A small helical binder has an awkward surface to cover on this target, an Asn/Gln amidotransferase domain-containing protein from a marine sediment metagenome. The site mixes exposed aliphatic side chains with hydroxyls, lysines and loop backbone, and any polar group buried there needs a partner to replace the water it loses.

Target sequence: MWSILGVPAKRIAELSKMVVAGDVSATAATTITSMMVSALDKTPQQIAEEHNLIQKSDVGELEAIVEQVLAENPKAVEDVTSGGKKSKKARGFLLGQVMQKTKGQANPKVVSEILDKKLG

Starting binder, 71 residues: GSSDKKRALKILVERLIAKIVNADNEDAIDEAEDAAREILDAVDDEEIRKLLKEAIEKAKRKREEFKKLNA

In silico complex, binder last:
């Protein structure tokens, strides 16, 4: 009968840091914990990779894409930063351009947060 | 989201505390304390940091109890 008490403390720390970094979702962390109980020879990173649980929200790569979209669309940036009546429509346009460049794989909420950070 | 992340971290820290409480040797206590310090260095949430500091204090107290039993 395996239990969490058999999981090395170092593995718990490693998984915790992956959660902090956003490398895995909270749900994925629960799955990985269950698997660590039965696979004491594997790290949380190995389990996450083997089961395709690593999130694709590489913020640095996504920020670079957002910066490219902003550079390519200066009129839309001006409309957003002016705060005028076109601001919401221009923001939606920029969001759409980022989603297109990421082939729809980026999290729209994360993209929106990056847009707000860079334009606000 | 953010509340889900905090909940997951809380569960993991509580499991680390359980390891400290059930430790039967100093090496296990040391490993659990080291793990708690690693998480503490990475986390900003004050509630989670408080739990980790409590875990570290438990590890110190448990180590002293173990030393008394082996004296």
């Amino acid at each position: 009968m395996w239990s969490i008490l058999g999981v090395p403390a170092k593995r718990i720390a490693e998984l915790s840091k992956m959660v902090v970094a956003g490398d895995v979702s909270a749900t994925a962390a629960t799955t990985i914990t269950s698997m660590m109980v039965s696979a004491l020879d594997k790290t949380p990173q190995q389990i996450a990779e083997e089961h395709n649980l690593i999130q694709k929200s590489d913020v640095g790569e996504l920020e670079a894409i957002v910066e490219q979209v902003l550079a390519e669309n200066p009129k839309a940036v001006e409309d957003v930063t002016s705060g005028g009546k076109k601001s919401k429509k221009a923001r939606g346009f920029l969001l759409g351009q980022v989603m297109q460049k990421t082939k729809g794989q980026a999290n729209p909420k994360v993209v929106s947060e990056i847009l707000d950070k860079k334009l606000g | 989201g953010s509340s889900d992340k905090k909940r997951a971290l809380k569960i993991l820290v509580e499991r680390l505390i359980a390891k400290i409480v059930n430790a039967d040797n100093e090496d296990a206590i040391d490993e659990a304390e080291d793990a708690a310090r690693e998480i503490l260095d990475a986390v900003d949430d004050e509630e989670i940091r408080k739990l980790l500091k409590e875990a570290i204090e438990k590890a110190k107290r448990k180590r002293e109890e173990f030393k008394k039993l082996n004296a």

Nobody measured binding here; all structures and effects came from structure prediction. The binder laid its first helix along the target, with the second helix beside it. Each mutant was built on the best design so far and compared with it.

The first mutant changed arginine 15 to lysine, leucine 16 to phenylalanine, alanine 18 to glycine and glutamate 31 to arginine. Arg15 had touched target Ile4 and hydrogen-bonded to Thr33, Leu16 had rested on target Ala9 and Ile12, and the other two had only grazed the target. The swaps left a far weaker predicted binder. Lys15 lost the hydrogen bond, and although Phe16 kept its partners, the binder's Leu12 came off target Ile12. The ring may have crowded the interface and the glycine loosened the helix, so the starting design stayed.

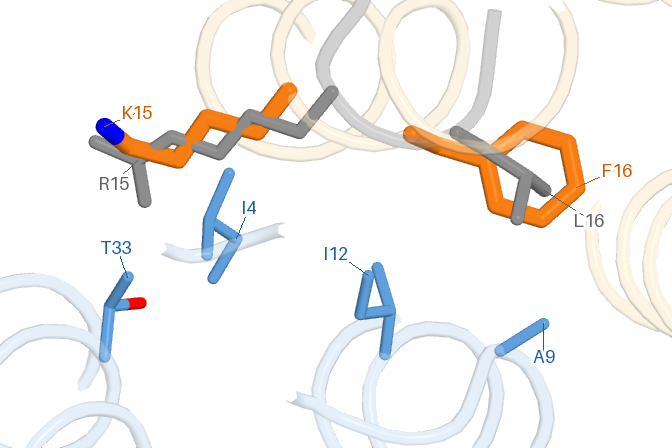
Leucine 16 to phenylalanine and arginine 15 to lysine, with old side chains gray, new ones orange, and target Ile4, Ala9, Ile12 and Thr33 blue. Each close-up shows one of several predicted models, with close polar atoms joined by dashes; the text follows the consensus of the predictions, so the two can differ.

Next, arginine 15 to isoleucine replaced that same partner of target Ile4 and Thr33. This mutant performed better in the model and became the best design so far. Ile15 gave up the hydrogen bond but lay against both Ile4 and Ile12 of the target. A branched hydrocarbon probably suited those two isoleucines better than a charged group that was costly to strip of water.

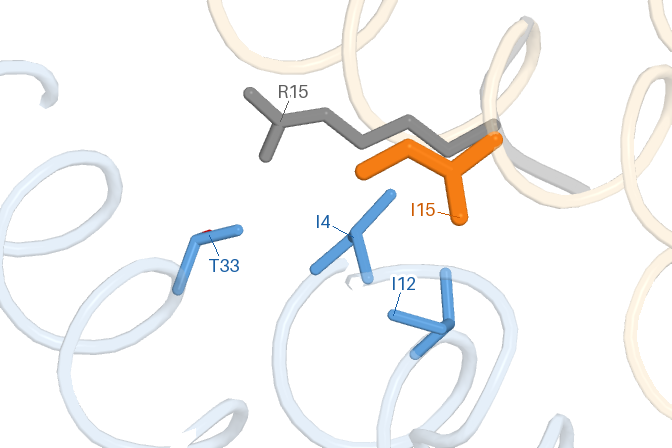
Arginine 15 to isoleucine, near target Ile4, Ile12 and Thr33.

Then came alanine 8 to serine, leucine 9 to valine, alanine 18 to lysine and lysine 19 to glutamate. Ala8 had touched target Ala26, Leu9 had covered Ser16, Val19 and Val20, and Ala18 had skimmed Leu5. Lys19 had contacted target Leu5 and Ala9 and hydrogen-bonded to the backbone of Leu5 and Val7. Predicted binding dropped, and the set was discarded. The binder's Val9 reached only target Val19, while Glu19, unable to donate hydrogen bonds to backbone carbonyls, hardly touched anything. Either loss could have mattered.

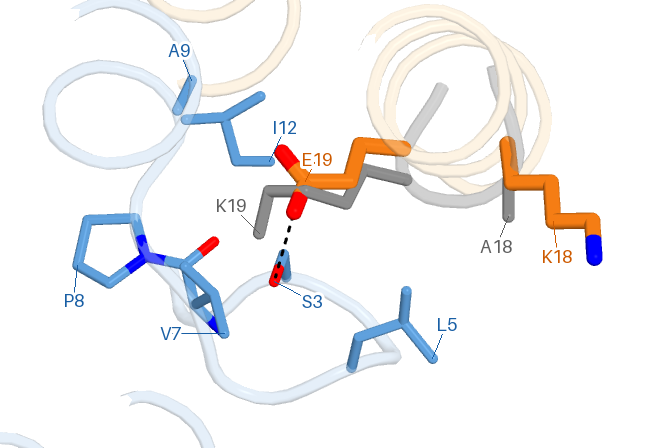
Lysine 19 to glutamate and alanine 18 to lysine, beside target Leu5, Val7, Ala9 and Ile12.

The fourth mutant combined aspartate 4 to glycine, isoleucine 11 to aspartate, alanine 18 to phenylalanine and asparagine 22 to histidine. Asp4 had brushed target Ala26, Ile11 had no steady partner, Ala18 had brushed target Leu5, and Asn22 had leaned on that leucine. The predicted effect on affinity was beneficial, and all four were carried forward. Phe18 spread over target Met1, Trp2, Ile4 and Leu5, and His22 added Trp2. Covering this hydrophobic N-terminal patch was the likely gain, though no mutation was isolated.

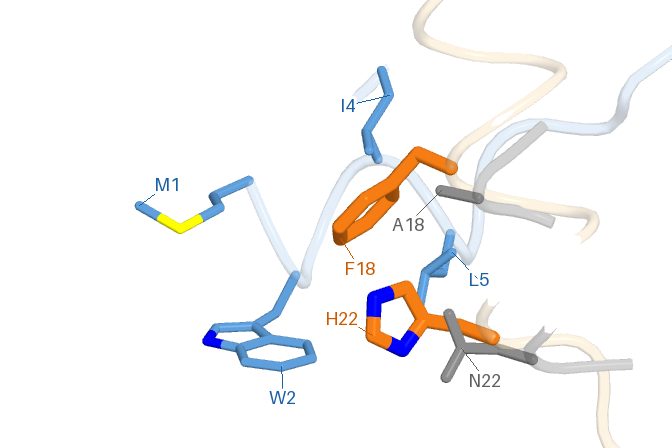
Alanine 18 to phenylalanine and asparagine 22 to histidine, with target Met1, Trp2, Ile4 and Leu5.

Glycine 4 to glutamate, leucine 12 to asparagine, phenylalanine 18 to tryptophan and alanine 42 to glycine followed. Gly4 had been peripheral, Leu12 had sat on target Ile12, Leu15 and Ser16, Phe18 on the N-terminal patch, and Ala42 on target Lys17. Predicted affinity went down, so none was kept. Asn12 retained target Ile12 and hydrogen-bonded to Ser16, but Trp18 held only Leu5, His22 lost Trp2, and Gly42 left Lys17. The larger ring may have fitted the patch poorly.

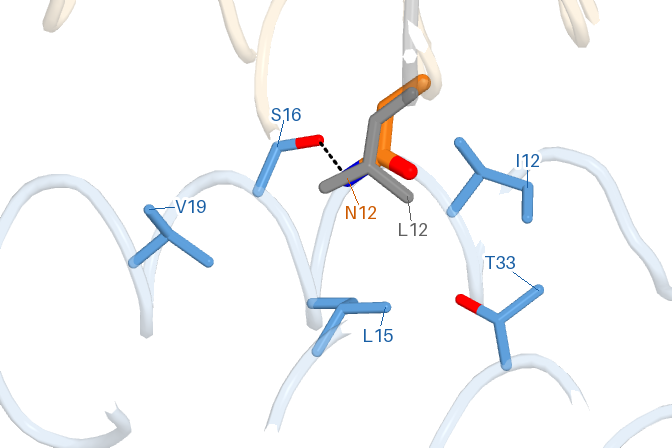
Leucine 12 to asparagine, among target Ile12, Leu15 and Ser16.

Isoleucine 39 to valine trimmed a second-helix residue that met target Ala13 and Ser16. This binder was expected to bind about as avidly as the best design so far, which remained in place. Valine kept both contacts, suggesting that the extra carbon did little.

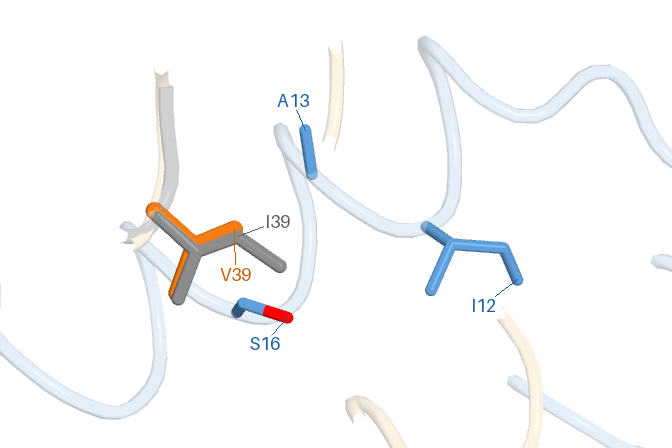
Isoleucine 39 to valine, facing target Ala13 and Ser16.

Isoleucine 39 to valine returned alongside phenylalanine 18 to tyrosine, alanine 32 to valine and alanine 42 to lysine. Besides the contacts of Ile39 and Phe18, this involved Ala32, at the edge of target Ala9, and Ala42, on target Lys17. The result was an equally good predicted binder, and was not adopted. Tyr18 kept target Ile4 and Leu5 but lost Met1 and Trp2, while Val32 settled onto Ala9. Gains and losses may have cancelled.

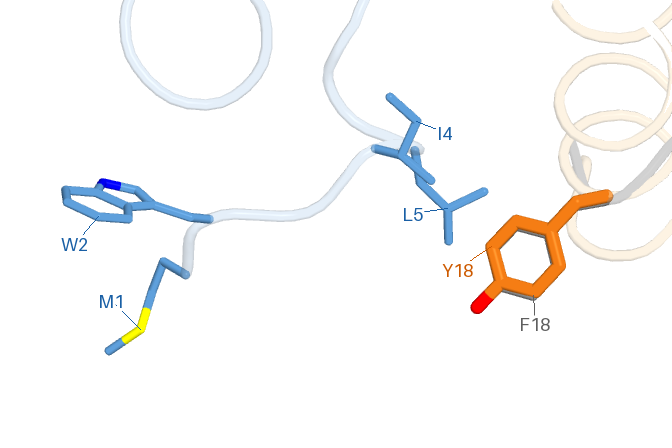
Phenylalanine 18 to tyrosine, by target Met1, Trp2, Ile4 and Leu5.

Another mutant carried lysine 19 to methionine, isoleucine 39 to valine, aspartate 41 to alanine and alanine 42 to isoleucine. Lys19 had bonded to the target backbone, Ile39 and Ala42 had met target Ala13, Ser16 and Lys17, and Asp41 had no steady contact. In the model it performed on par with the best design so far, which stood. Met19 lay against target Ile4, Leu5, Val7, Ala9 and Ile12, and Ile42 added Val20. Nonpolar contact plausibly made up for the lost hydrogen bonds.

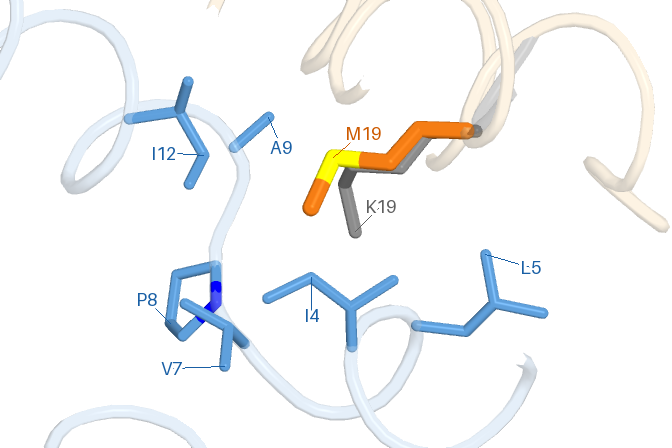
Lysine 19 to methionine, with target Ile4, Leu5, Val7, Ala9 and Ile12.

The ninth changed alanine 8 to leucine, histidine 22 to serine, alanine 35 to tyrosine and isoleucine 39 to leucine. Their target partners had been, respectively, Ala26, Trp2 and Leu5, Ala9, and Ala13 and Ser16. Computed binding fell sharply, and the mutant was dropped. Leu8 now met target Met1, Val19 and Ala29, Tyr35 spanned Ala9, Lys10 and Ala13, and Ser22 had no steady partner. Bulk in place of two closely fitting alanines may have forced the binder out of position.

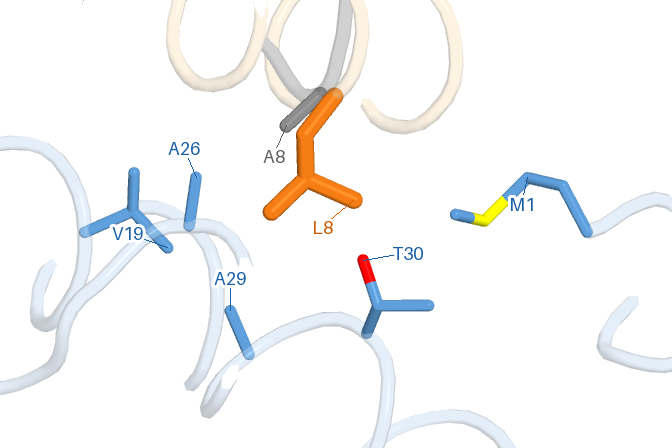
Alanine 8 to leucine, with the old binder laid onto the new pose, near target Met1, Val19, Ala26 and Ala29.

Lysine 19 to methionine was then tried alone, again replacing the donor to the backbone of target Leu5 and Val7. No real effect on affinity was predicted, and lysine stayed. Met19 touched target Ile4, Leu5 and Ala9, so the hydrogen bonds appeared dispensable when a long nonpolar chain filled the space.

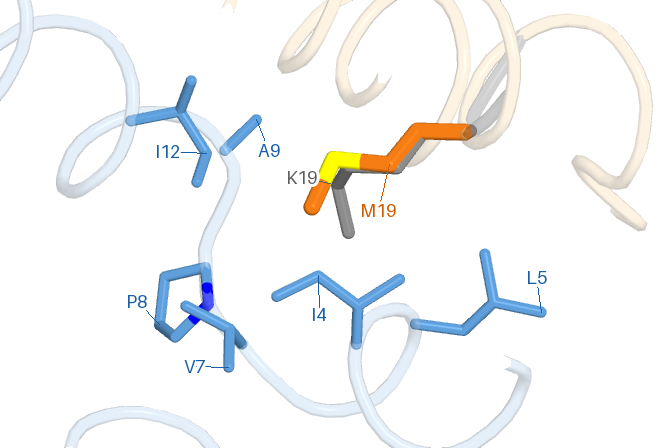
Lysine 19 to methionine alone, beside target Ile4, Leu5, Val7 and Ala9.

Leucine 12 to asparagine, lysine 19 to methionine, isoleucine 39 to valine and lysine 68 to arginine came next. The first three had contacted the target as described, while Lys68, in the third helix, had no steady contact. Predicted affinity stayed about the same, and nothing was carried forward. Asn12 again lost target Leu15 but bonded to Ser16, perhaps paying for its burial that way. Asparagine alone was therefore unlikely to explain the fifth mutant's decline.

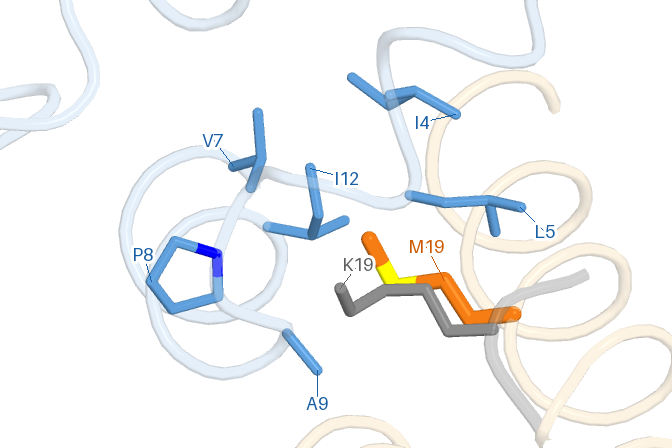
Lysine 19 to methionine in this combination, near target Ile4 and Ala9.

The twelfth mutant made leucine 9 to methionine, isoleucine 15 to tyrosine, leucine 16 to alanine and glutamate 38 to asparagine. Leu9 had covered target Ser16, Val19 and Val20, Ile15 and Leu16 had shared target Ile12, and Glu38 had formed a salt bridge with target Lys17. It was expected to bind far less avidly and was rejected. Met9 kept its partners and Tyr15 gained target Met1 and Thr33, but Ala16 scarcely reached Ile12 and the salt bridge vanished. A central cavity and the lost charge pair were both plausible causes.

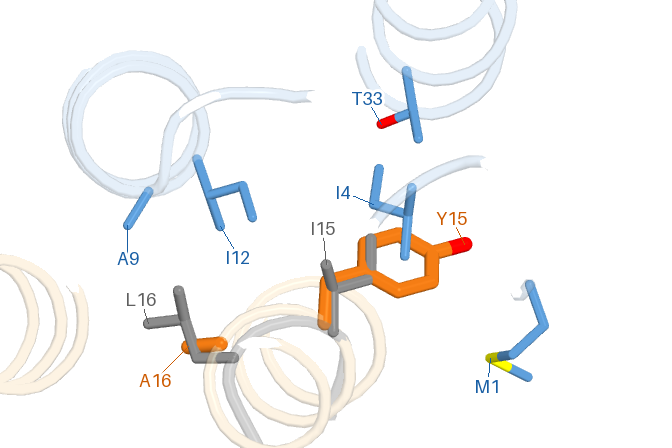
Isoleucine 15 to tyrosine and leucine 16 to alanine, around target Ile4, Ala9, Ile12 and Thr33.

Glycine 4 to asparagine altered a residue that only skimmed target Ala26. The swap left an equally good binder in the prediction, and glycine remained. Asn4 made the same glancing contact, presumably staying mostly in solvent.

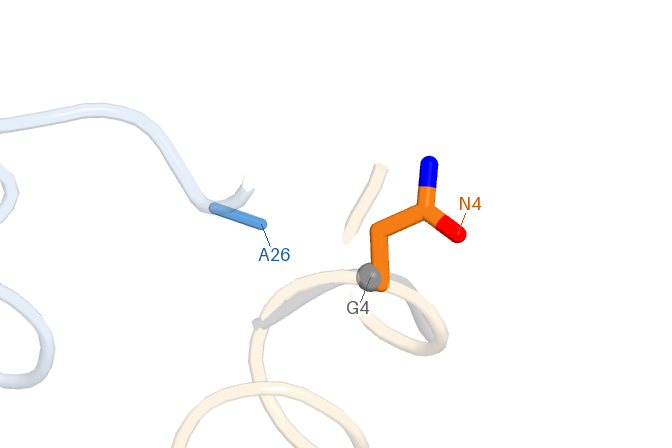
Glycine 4 to asparagine, near target Ala26.

Glycine 4 to methionine was then joined by leucine 12 to valine, alanine 32 to tyrosine and glutamate 38 to serine. Gly4 and Ala32 had been marginal, Leu12 had covered target Ile12, Leu15 and Ser16, and Glu38 had paired with target Lys17. The modelled mutant performed far worse and was set aside. Tyr32 reached target Ala9, but Val12 held only Ile12 and Ser38 lost the salt bridge. Both shortened side chains probably fell short of their partners.

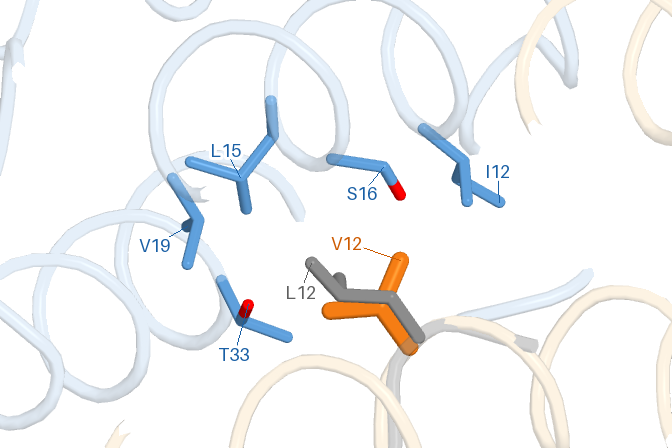
Leucine 12 to valine, opposite target Ile12, Leu15 and Ser16.

Alanine 42 to valine enlarged the residue resting on target Lys17. Predicted binding stayed level, so alanine was retained. Val42 touched target Val20 instead, while the binder's Glu38 leaned on Lys17, apparently an even exchange.

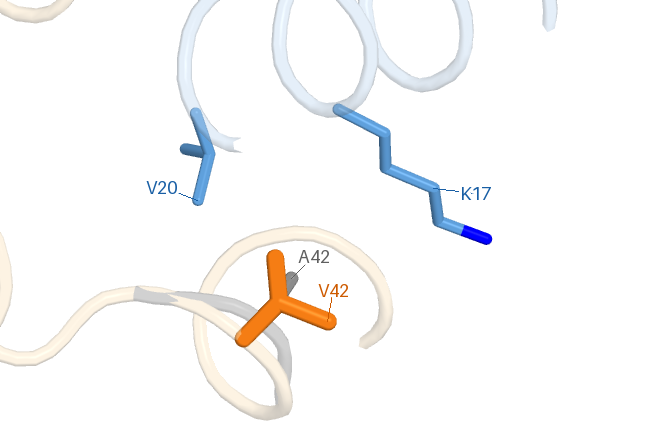
Alanine 42 to valine, with target Lys17 and Val20.

The next set was glycine 4 to aspartate, leucine 12 to isoleucine, isoleucine 15 to histidine and glutamate 31 to leucine. Gly4 and Glu31 had been on the fringe, whereas Leu12 and Ile15 had both pressed on target Ile12. The predicted effect was strongly detrimental, and the set was abandoned. Neither replacement at 12 or 15 touched that isoleucine, and the binder's Phe18 and His22 both lost target Trp2. Changed shape and polarity at the center may have disturbed the whole helix's fit.

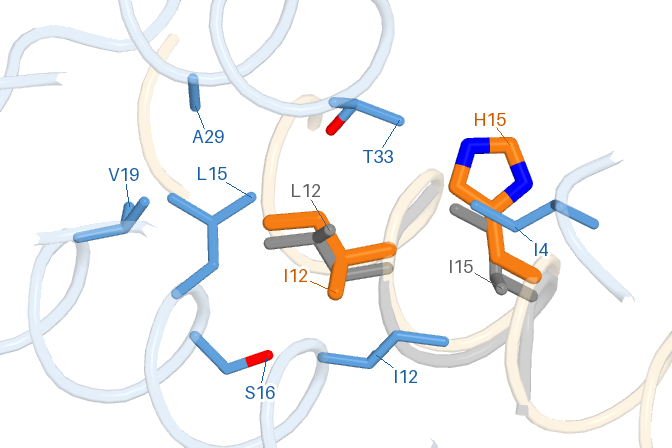
Leucine 12 to isoleucine and isoleucine 15 to histidine, near target Ile4, Ile12, Leu15 and Ser16.

Lysine 5 to asparagine shortened a side chain that had lain on target Val19 and Val20 and hydrogen-bonded to the Val20 backbone. Predicted affinity was essentially unchanged, and the lysine stayed. Asn5 kept only target Val19, suggesting that this edge hydrogen bond was worth little in competition with water.

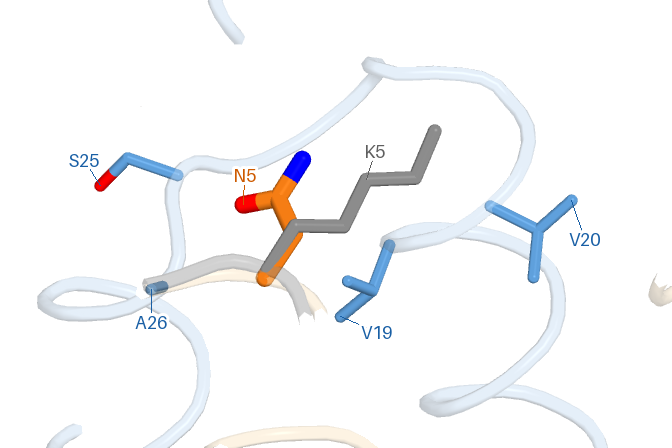
Lysine 5 to asparagine, beside target Val19 and Val20.

Leucine 12 to lysine changed the residue seated on target Ile12, Leu15 and Ser16. This binder was expected to bind far less avidly, and it was not kept. The model found no reliable pose, so new contacts could not be assigned. Burying an unpaired charge against hydrophobic residues was the likely problem.

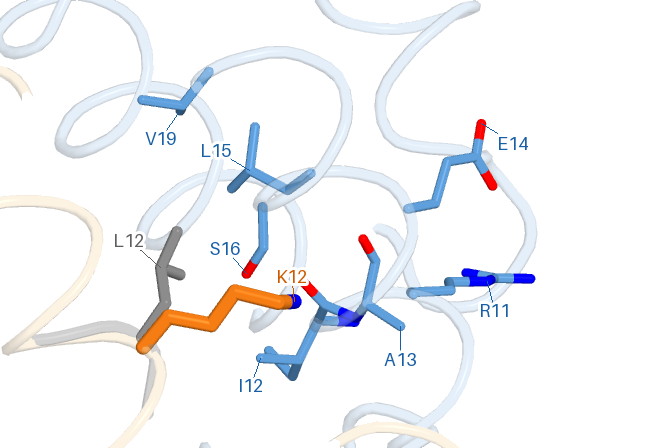
Leucine 12 to lysine, laid onto the earlier design's pose, near target Ile12, Leu15 and Ser16.

Alanine 8 to leucine, leucine 12 to phenylalanine, phenylalanine 18 to leucine and isoleucine 39 to leucine were also tried together. The originals had met target Ala26, the Ile12 to Ser16 stretch, the N-terminal patch, and Ala13 and Ser16, respectively. The swaps left a weaker predicted binder and were discarded. Leu8 and Phe12 kept their partners, but Leu18 only grazed target Leu5, His22 lost both its contacts, and Leu39 lost Ala13. Uncovering the N-terminal patch probably contributed.

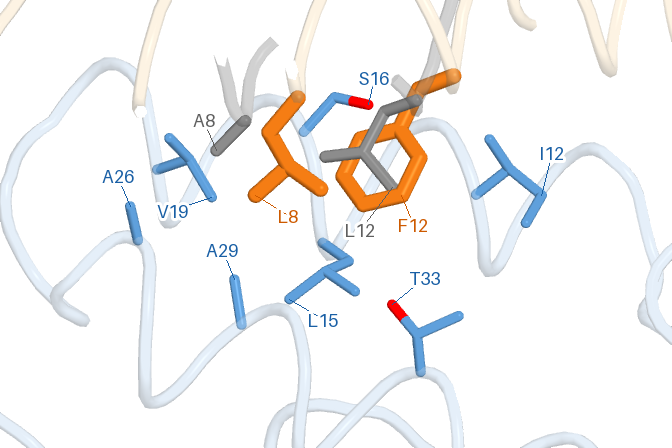
Leucine 12 to phenylalanine and alanine 8 to leucine, with target Ile12, Leu15, Ser16 and Ala26.

The best design overall was the fourth mutant, which carried Gly4, Asp11, Ile15, Phe18 and His22. It had a confidently modelled interface and was predicted to bind far better than the start.

Final binder: GSSGKKRALKDLVEILIFKIVHADNEDAIDEAEDAAREILDAVDDEEIRKLLKEAIEKAKRKREEFKKLNA

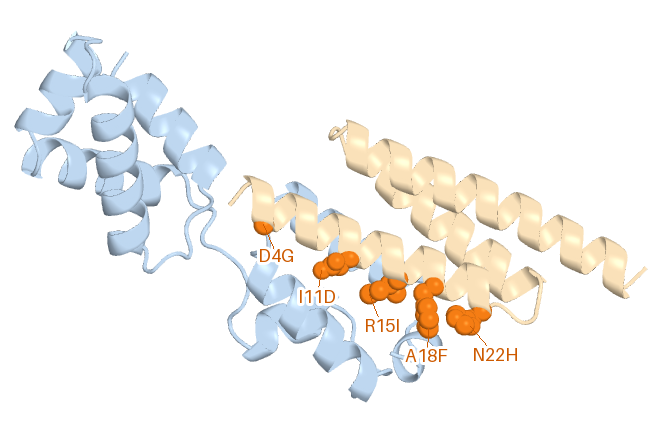
The final complex, with the target pale blue, the binder pale orange, and side chains that differ from the start as orange spheres.

For this target, the predictions favored a hydrophobic stripe on the binder's first helix: Leu12, Ile15 and Leu16 around target Ile12, Leu9 over target Val19 and Val20, and Phe18 with His22 on the N-terminal patch. Binder position 19 accepted either a lysine bonding to backbone or a methionine. The second helix did well with alanine at 35, isoleucine or valine at 39, and Glu38 paired with target Lys17. Positions 4, 5 and 42 tolerated some change.

The clearest thing to avoid was lysine at binder position 12, although neutral asparagine was tolerated there in one combination. The predictions also disfavored mutants that resized Leu16, put leucine at 8, placed glutamate at 19 or removed the Glu38 salt bridge, but those mutations always came with others, so their individual costs remained uncertain.